# Substitutions in a minibinder against an ABM domain-containing protein

The target was an ABM domain-containing protein from an Actinomycetota bacterium.

Target sequence: MSTIIISAMFSWKDGADSSSVGAAHKALADFAGGIPGVRVCRYGLNEEERTSTVYAVYDSPAALQDTFDALVTRGGDIVAEESALTELVPGQTYVQGSKQALDAIGKVIDGWGLRRFHTDTQGNSHLAL

Starting minibinder sequence: SFKLKDVDDVSDEAVYDYADYYLFYNYMYAYKTLDAVGDDEAARKEAIETIRKVVDKLEAKLKKHGASESYKQQLANLKKLLQ

The predicted pose of the binder on its target:
Amino acid sequence: MSTIIISAMFSWKDGADSSSVGAAHKALADFAGGIPGVRVCRYGLNEEERTSTVYAVYDSPAALQDTFDALVTRGGDIVAEESALTELVPGQTYVQGSKQALDAIGKVIDGWGLRRFHTDTQGNSHLAL
Amino acid sequence: SFKLKDVDDVSDEAVYDYADYYLFYNYMYAYKTLDAVGDDEAARKEAIETIRKVVDKLEAKLKKHGASESYKQQLANLKKLLQ
């Protein structure tokens, strides 16, 4: 089982509104959704809290690596717009998968302070995606 | 093309406003560059020196603005990759 799930939490910067934050997250989700091996990428907004989430499911460590590489090489505008409107909430971004899958992407994600959650060496037992 | 992003011509305010972008891009650049040079110690040392110059400028600009704990942690992780 090599599926990887990332759930990221963002807080909104002063002056950011839900329409702009939603547009920025949607651009990211649409971009990631075009990458082979990205099964899901979606976002959610909470206007009252001024927070949002981005949730992504990757079929493999390679799919995650490809997505991050593509963001660097051709998704700069998308990353920049999200950066201008939001900030990652420390300690509230999670990555889940088998221990083997998480080890394979360790260097890719180590820069971000992600909390790692694994099951046993075989991964999640009930995933209907 | 994938290239190192220097911040010489970027205002302190812009570096702060787009800090996640600069931290993300430079982390990925450093990771990919060091992976590509592999066992070549001379190339690795030269790459680290070049990237560190940009990272030090980025750090100085972020500290001047009073960098958040999130940016400080990401910056620390980037520096660890270089040493």
């Amino acid at each position: 089982m090599s599926t990887i799930i990332i759930s990221a939490m963002f807080s909104w910067k002063d002056g950011a509104d839900s329409s702009s934050v939603g547009a920025a997250h949607k651009a990211l989700a649409d971009f990631a959704g075009g990458i082979p091996g990205v099964r899901v990428c979606r976002y959610g907004l909470n206007e009252e809290e001024r927070t949002s989430t981005v949730y992504a499911v990757y079929d493999s460590p390679a799919a995650l690596q490809d997505t991050f590489d593509a963001l660097v090489t051709r998704g700069g505008d998308i990353v920049a717009e999200e950066s201008a409107l939001t900030e990652l909430v420390p300690g509230q971004t999670y990555v889940q998968g088998s221990k083997q899958a998480l080890d394979a992407i360790g260097k890719v994600i180590d820069g971000w302070g992600l909390r790692r959650f694994h099951t046993d060496t075989q991964g999640n037992s009930h995933l209907a995606l | 093309s994938f290239k190192l992003k220097d911040v010489d011509d970027v205002s302190d305010e812009a570096v702060y406003d787009y800090a996640d972008y600069y931290l993300f891009y430079n982390y990925m650049y450093a990771y990919k560059t060091l992976d590509a040079v592999g066992d070549d110690e001379a190339a690795r040392k030269e790459a680290i020196e070049t990237i560190r110059k940009v990272v030090d400028k980025l750090e100085a600009k972020l500290k001047k603005h009073g960098a958040s704990e999130s940016y400080k942690q990401q910056l620390a992780n980037l520096k660890k990759l270089l040493q």

All structures and binding effects described here were computed predictions, not experimental measurements.

## Tyr27Gln and Ser70His

Binder Tyr27, in helix 1, hydrogen-bonded to the backbone of target Lys107 and Gly111, while Ser70, in helix 3, rested against target Pro90. Against the starting sequence, which served as the working design, the Tyr27Gln/Ser70His variant lost on predicted affinity and was discarded.

Gln27 kept only the Gly111 contact, and His70 lay against target Glu87 and Leu88. The shorter reach of glutamine may have mattered, but either substitution could have been responsible.

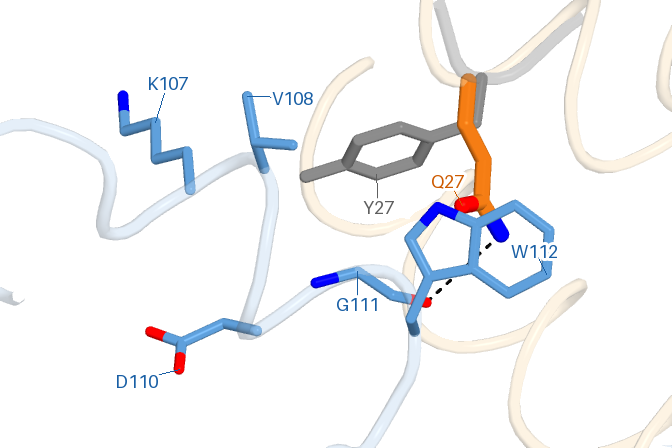
Tyr27Gln is shown near target Lys107 and Gly111, with the old side chain gray, the new one orange and target residues blue. Throughout, dashed lines are the polar contacts of just the one model drawn; only those that persist from model to model count as bonds in the text.

## Asp17Gln and Gln73Val

Binder Asp17, in helix 1, made a backbone hydrogen bond to target Lys13; Gln73, in helix 3, had no lasting target contact. Predicted affinity after Asp17Gln and Gln73Val stood above that of the working design, and both were kept.

Gln17 preserved the bond and Val73 grazed target Pro90, while binder Asn77 lost its bond to target Gly111. These contacts did not explain the gain.

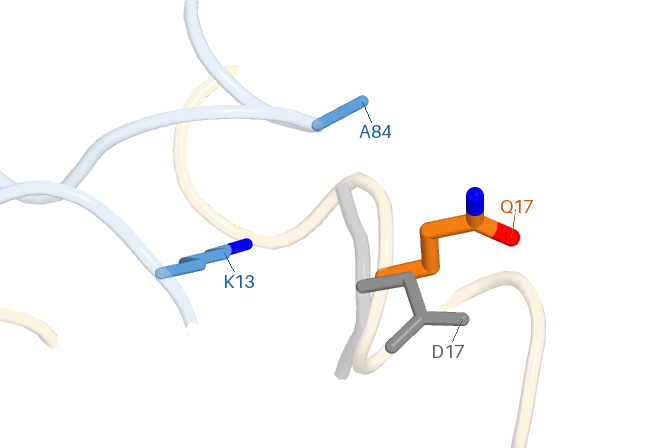
Asp17Gln is shown with target Lys13 and Ala84.

## Tyr27Thr and Ser70Trp

Binder Tyr27 bonded to the backbone of target Lys107 and lay against Asp110 and Gly111. Binder Ser70 bonded to the backbone of target Leu88 and touched Pro90. The Tyr27Thr/Ser70Trp variant's modelled binding was far weaker than that of the working design, so it was dropped.

Both hydrogen bonds disappeared, as did the bond from binder Asn77 to target Asp110. New contacts, including a salt bridge from binder Asp35 to target Lys107, apparently could not compensate.

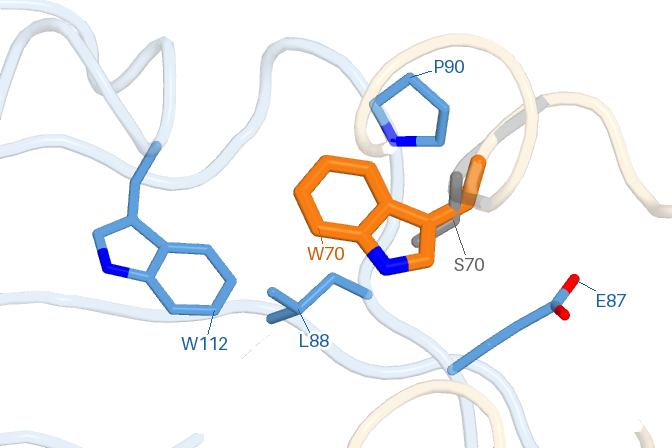
Ser70Trp is shown with target Glu87, Leu88 and Pro90.

## Phe2Tyr

Binder Phe2, in the N-terminal loop, leaned on target Val72. Against the working design, the Phe2Tyr variant tied on predicted affinity and was not adopted.

Tyr2 hydrogen-bonded to target Asp69 and touched Val72 and Thr73. The new bond may only have repaid the cost of stripping water from its partners.

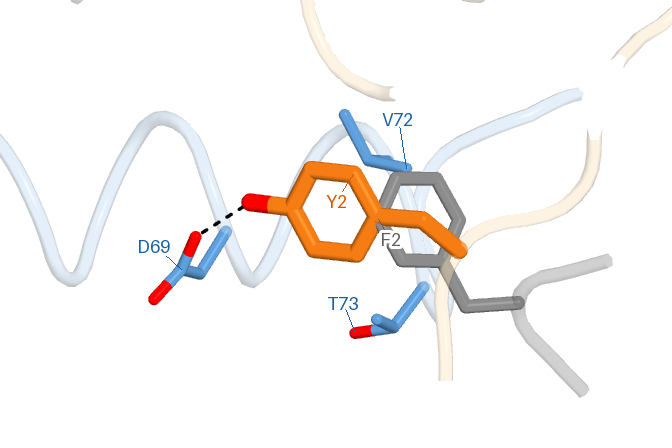
Phe2Tyr is shown with target Asp69, Val72 and Thr73.

## Met28Lys and Lys72Arg

Binder Met28, in helix 1, nestled against target Phe68, Val72 and Val108; binder Lys72, in helix 3, had no persistent target contact. Computed affinity after Met28Lys and Lys72Arg fell far below that of the working design, and neither was kept.

Lys28 formed a salt bridge with target Asp69 but left Phe68 and Val108, while Arg72 stayed out of the interface. Placing a charge at a hydrophobic patch was the likelier cause, although it was not tested alone.

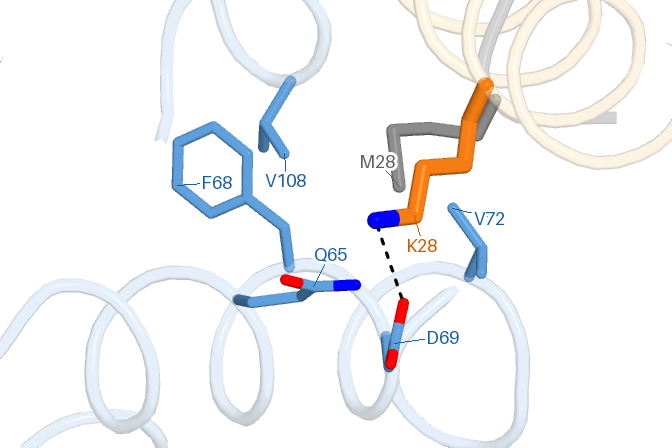
Met28Lys is shown with target Phe68, Asp69, Val72 and Val108.

## Tyr25Ile

Binder Tyr25, in helix 1, contacted target Val72. The Tyr25Ile variant's predicted binding was stronger than that of the working design, which it replaced.

Ile25 retained that contact, and binder Phe2 now reached target Asp69. A nonpolar side chain probably suited Val72 better than one carrying a hydroxyl.

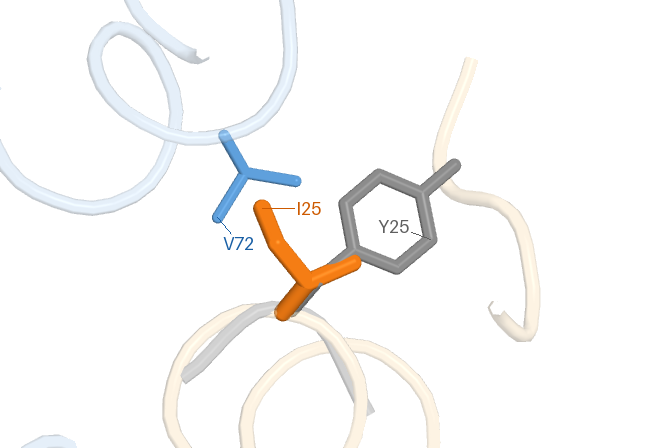
Tyr25Ile is shown with target Val72.

## Asn77Asp and Leu81Phe

In binder helix 3, Asn77 bonded to the backbone of target Asp110 and touched Gly111, while Leu81 brushed target Lys107. Against the working design, the Asn77Asp/Leu81Phe variant lost heavily on predicted affinity and was rejected.

Asp77 lacked the bond, and Phe81 remained peripheral. Unlike asparagine, a charged aspartate side chain cannot donate a hydrogen bond, and it may also have repelled Asp110, though Phe81 could have contributed.

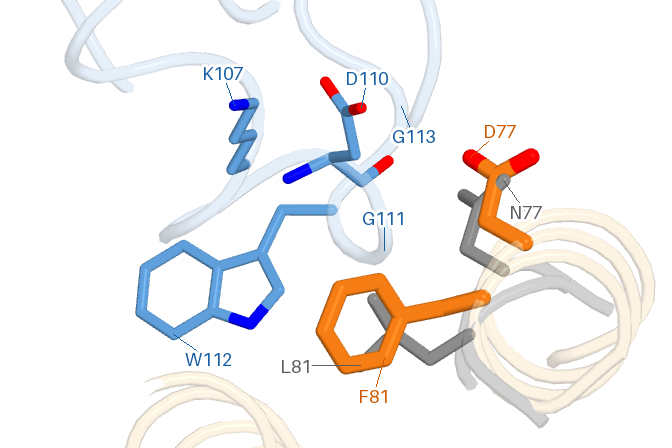
Asn77Asp and Leu81Phe are shown with target Lys107, Asp110 and Gly111.

## Phe2Ile and Asn77Ser

Binder Phe2 covered target Asp69, Val72 and Thr73, and binder Asn77 bonded to target Asp110. Expected affinity after Phe2Ile and Asn77Ser stood below that of the working design, which was retained.

Ser77 preserved the bond, but Ile2 reached only Val72, and binder Ser68, Ser70 and Tyr71 lost hydrogen bonds. Reduced coverage at position 2 was one plausible cause.

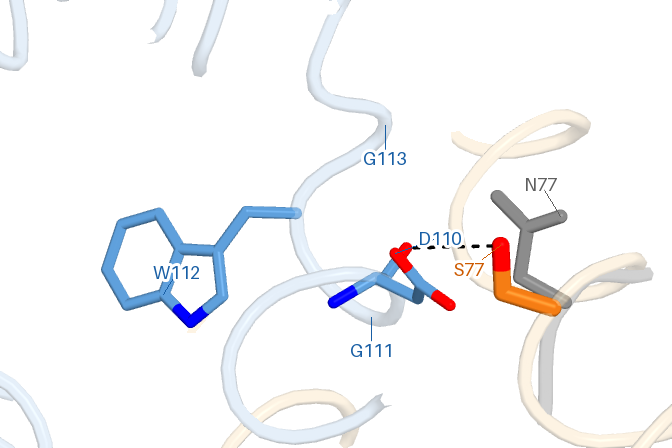
Asn77Ser is shown with target Asp110 and Gly111.

## Phe2Tyr and Ile25Gln

Binder Phe2 and Ile25 both met target Val72. The Phe2Tyr/Ile25Gln variant's computed binding was weaker than that of the working design, and it was set aside.

Tyr2 hydrogen-bonded to target Asp69, and Gln25 to the backbone of target Val72. Because Phe2Tyr alone had been neutral earlier, the loss probably came from placing a polar amide against valine.

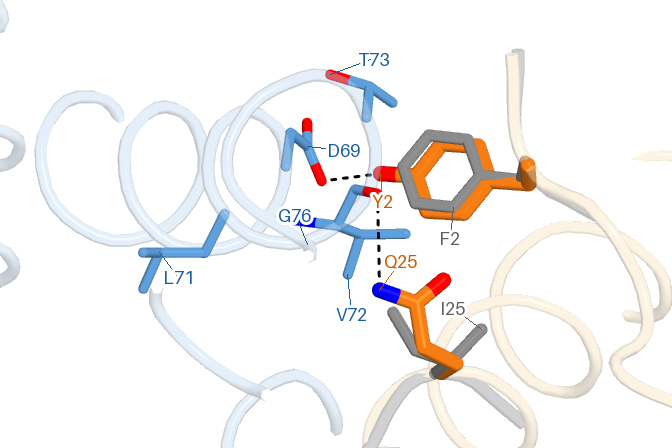
Phe2Tyr and Ile25Gln are shown with target Asp69, Val72 and Thr73.

## Lys32Arg and Ser70Ala

Binder Lys32, in helix 1, formed a salt bridge with target Asp69; binder Ser70 bonded to target Leu88 and touched Glu87 and Pro90. Against the working design, the Lys32Arg/Ser70Ala variant tied on modelled affinity and was not kept.

Arg32 maintained the bridge, whereas Ala70 touched only Pro90. The serine's bond seemed dispensable, unless arginine had offset its loss.

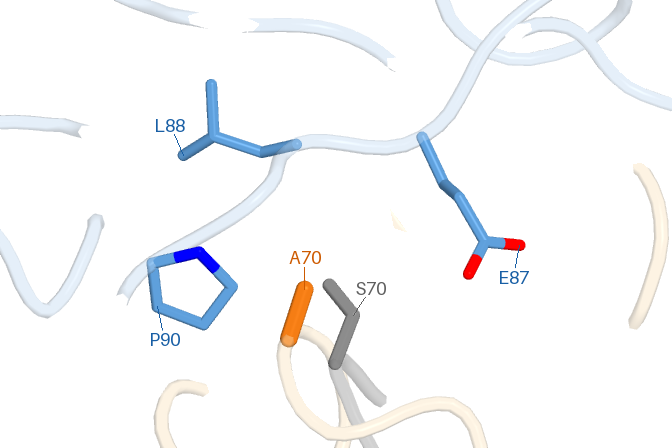
Ser70Ala is shown with target Glu87, Leu88 and Pro90.

## Phe2Val and Leu81Tyr

Binder Phe2 spanned target Asp69, Val72 and Thr73, while binder Leu81 skimmed target Lys107. Predicted affinity after Phe2Val and Leu81Tyr stood far below that of the working design, and both were discarded.

Val2 reached only Val72, and Tyr81 found no stable target contact. As with isoleucine, losing the ring at position 2 probably hurt, although neither variant isolated that change.

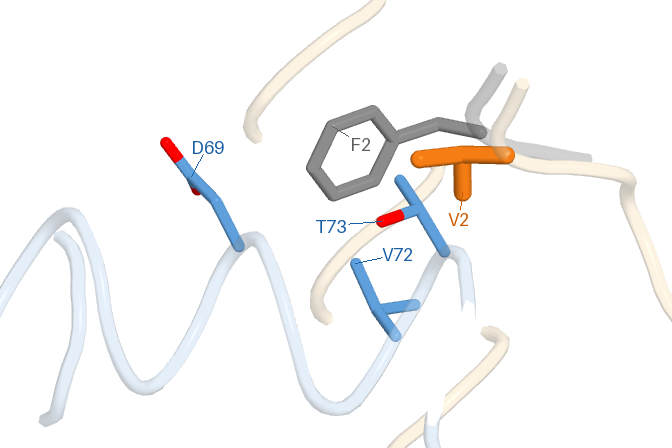
Phe2Val is shown with target Asp69, Val72 and Thr73.

## Asp20Ser and Lys32Arg

Binder Asp20, in helix 1, touched target Ser83 and made a backbone hydrogen bond to it; binder Lys32 paired with target Asp69. The Asp20Ser/Lys32Arg variant's predicted binding was stronger than that of the working design, and both substitutions were carried forward.

The bond and salt bridge persisted, and binder Met28 gained contact with Asp69. Since Lys32Arg had brought no gain alongside Ser70Ala, removing a negative charge near target Glu87 was a plausible but unproven explanation.

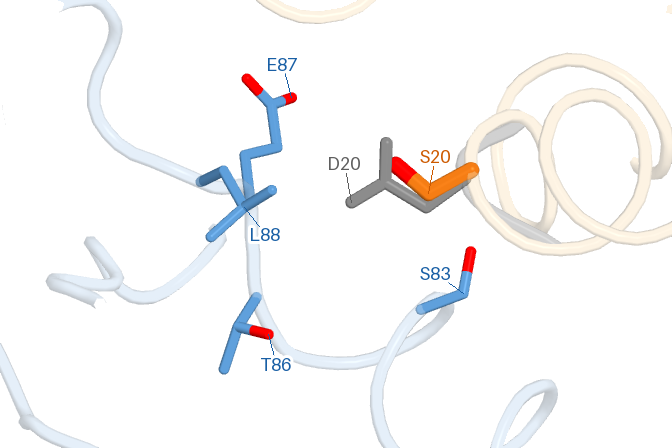
Asp20Ser is shown with target Ser83 and Glu87.

## Ser1His

Ser1, at the binder's N-terminus, only grazed target Thr73. Against the working design, the Ser1His variant tied on computed affinity, so serine stayed.

His1 made the same glancing contact, suggesting that this position contributed little.

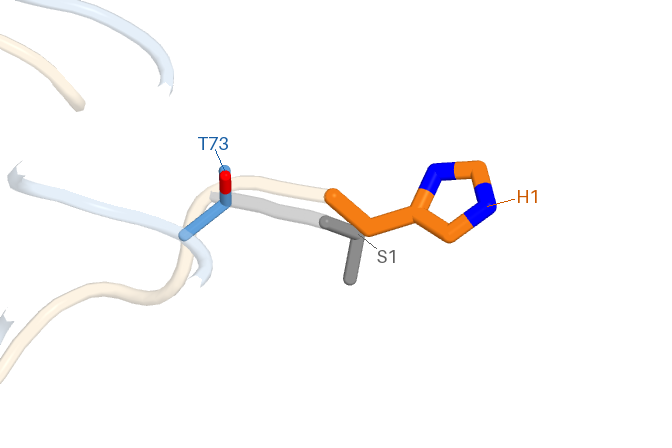
Ser1His is shown with target Thr73.

## Ser20Asn and Tyr21Arg

In binder helix 1, Ser20 and Tyr21 made backbone hydrogen bonds to target Ser83, and the tyrosine lay across target Gly76, Val79 and Ala80. Modelled affinity after Ser20Asn and Tyr21Arg fell far below that of the working design, and the pair was rejected.

Both bonds survived, but Arg21 lost Gly76, and binder Ile25 parted from target Val72. Disrupted hydrophobic packing was the likely cost.

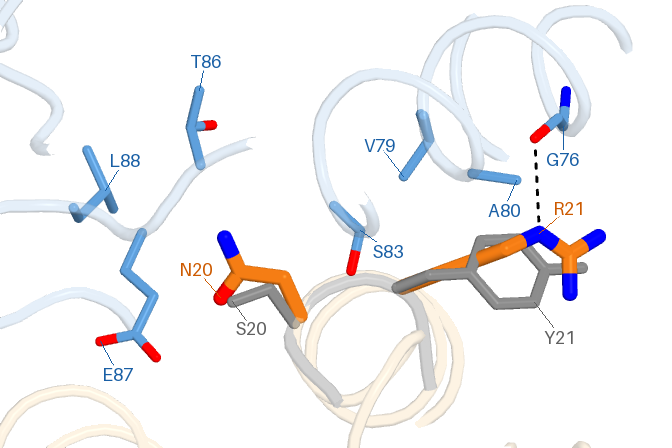
Ser20Asn and Tyr21Arg are shown with target Gly76, Val79, Ala80 and Ser83.

## Ser70Leu

Binder Ser70 hydrogen-bonded to the backbone of target Leu88. The Ser70Leu variant's expected binding was on par with that of the working design, which remained unchanged.

Leu70 exchanged that bond for packing against target Glu87, Leu88 and Pro90, and several contacts shifted elsewhere. The gains and losses appeared to balance.

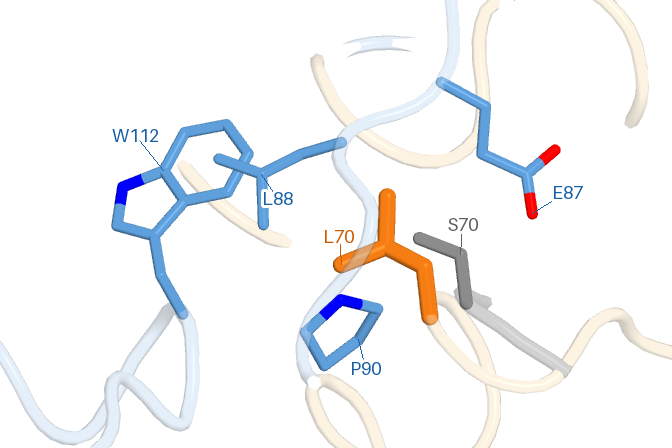
Ser70Leu is shown with target Glu87, Leu88 and Pro90.

## Ser1Gln

Binder Ser1 had only marginal contact with target Thr73. Predicted affinity after Ser1Gln stood level with that of the working design, and the substitution was not kept.

Like histidine, Gln1 merely brushed Thr73, probably because the chain end lay at the rim of the interface.

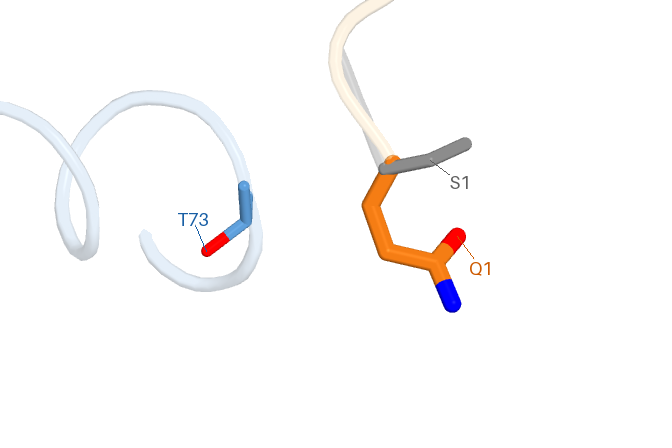
Ser1Gln is shown with target Thr73.

## Ile25Phe

Binder Ile25 sat against target Val72. The Ile25Phe variant's modelled binding matched that of the working design, so isoleucine stayed.

Phe25 also reached target Gly76 and Val79. Taken with the tyrosine and glutamine results, this suggested that nonpolar character mattered more here than size.

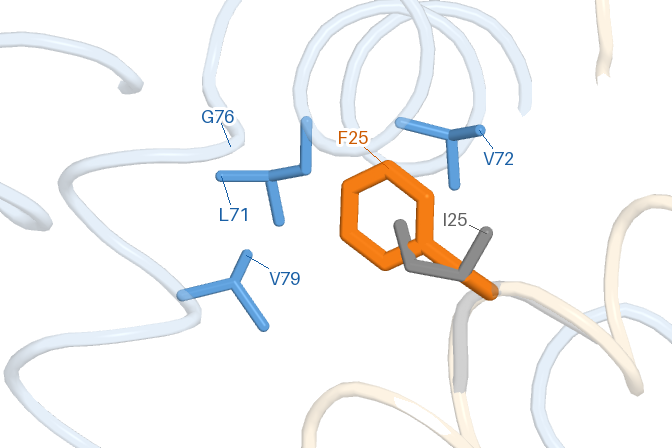
Ile25Phe is shown with target Val72, Gly76 and Val79.

## Tyr21Arg

Binder Tyr21 covered target Gly76, Val79 and Ala80. Against the working design, the Tyr21Arg variant lost heavily on predicted affinity and was dropped.

Arg21 again lost Gly76, and binder Ile25 again left target Val72, so the damage did not require Ser20Asn. A flat ring probably fitted these small nonpolar residues better than a flexible, charged chain.

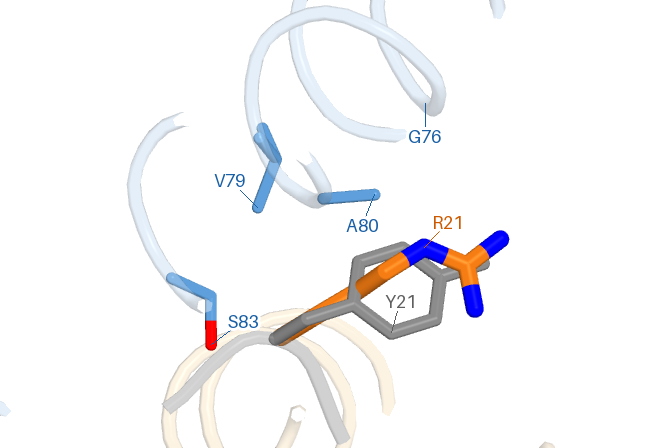
Tyr21Arg is shown with target Gly76, Val79, Ala80 and Ser83.

## Met28Ile

Binder Met28 touched target Phe68, Asp69, Val72 and Val108. Computed affinity after Met28Ile stood level with that of the working design, and methionine was retained.

Ile28 contacted only Val72 and Val108. Losing Phe68 therefore seemed tolerable, which pointed to charge or the lost Val108 contact as the earlier difficulty with lysine.

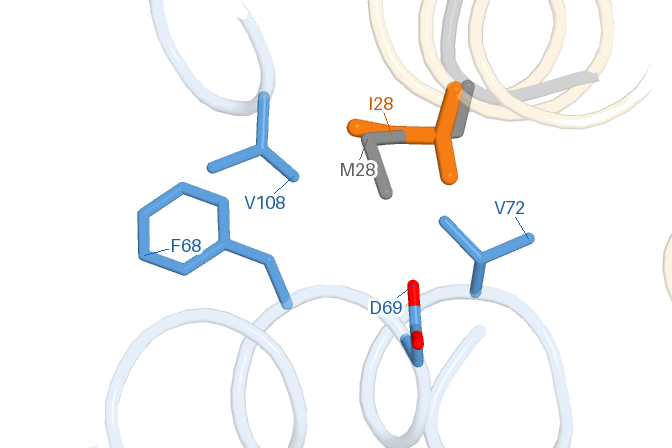
Met28Ile is shown with target Phe68, Asp69, Val72 and Val108.

## The final design and the target's preferences

The best design carried Asp17Gln, Asp20Ser, Tyr25Ile, Lys32Arg and Gln73Val. Its predicted binding was far stronger than that of the starting design, and its interface was modelled with confidence.

Final sequence: SFKLKDVDDVSDEAVYQYASYYLFINYMYAYRTLDAVGDDEAARKEAIETIRKVVDKLEAKLKKHGASESYKVQLANLKKLLQ

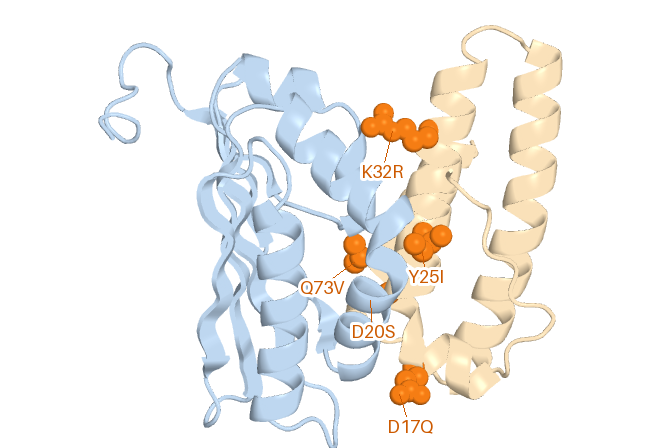
The final complex is shown with the target pale blue, the binder pale orange and the side chains that differ from the start as orange spheres.

The predictions favored a largely hydrophobic face on binder helix 1: tyrosine at 21 over target Gly76, Val79 and Ala80, isoleucine or phenylalanine at 25 against target Val72, and methionine or isoleucine at 28 against target Val72 and Val108. Binder Tyr18, Phe24, Tyr31, Ser68 and Tyr71 also lined the interface but were never varied.

Paired substitutions gave less certain support for an aromatic ring at binder position 2, tyrosine at 27, a hydrogen-bond donor such as asparagine at 77, and uncharged residues at 17 and 20. Either lysine or arginine at 32 bridged to target Asp69. Binder position 1 tolerated both replacements tried, and position 70 accepted leucine.

The predictions disfavored positive charge at binder position 21 and probably at 28, polar groups at 25 and, more tentatively, aspartate at 77 or branched aliphatic residues at 2. Overall, they favored preserving nonpolar packing over trading it for a new hydrogen bond or salt bridge.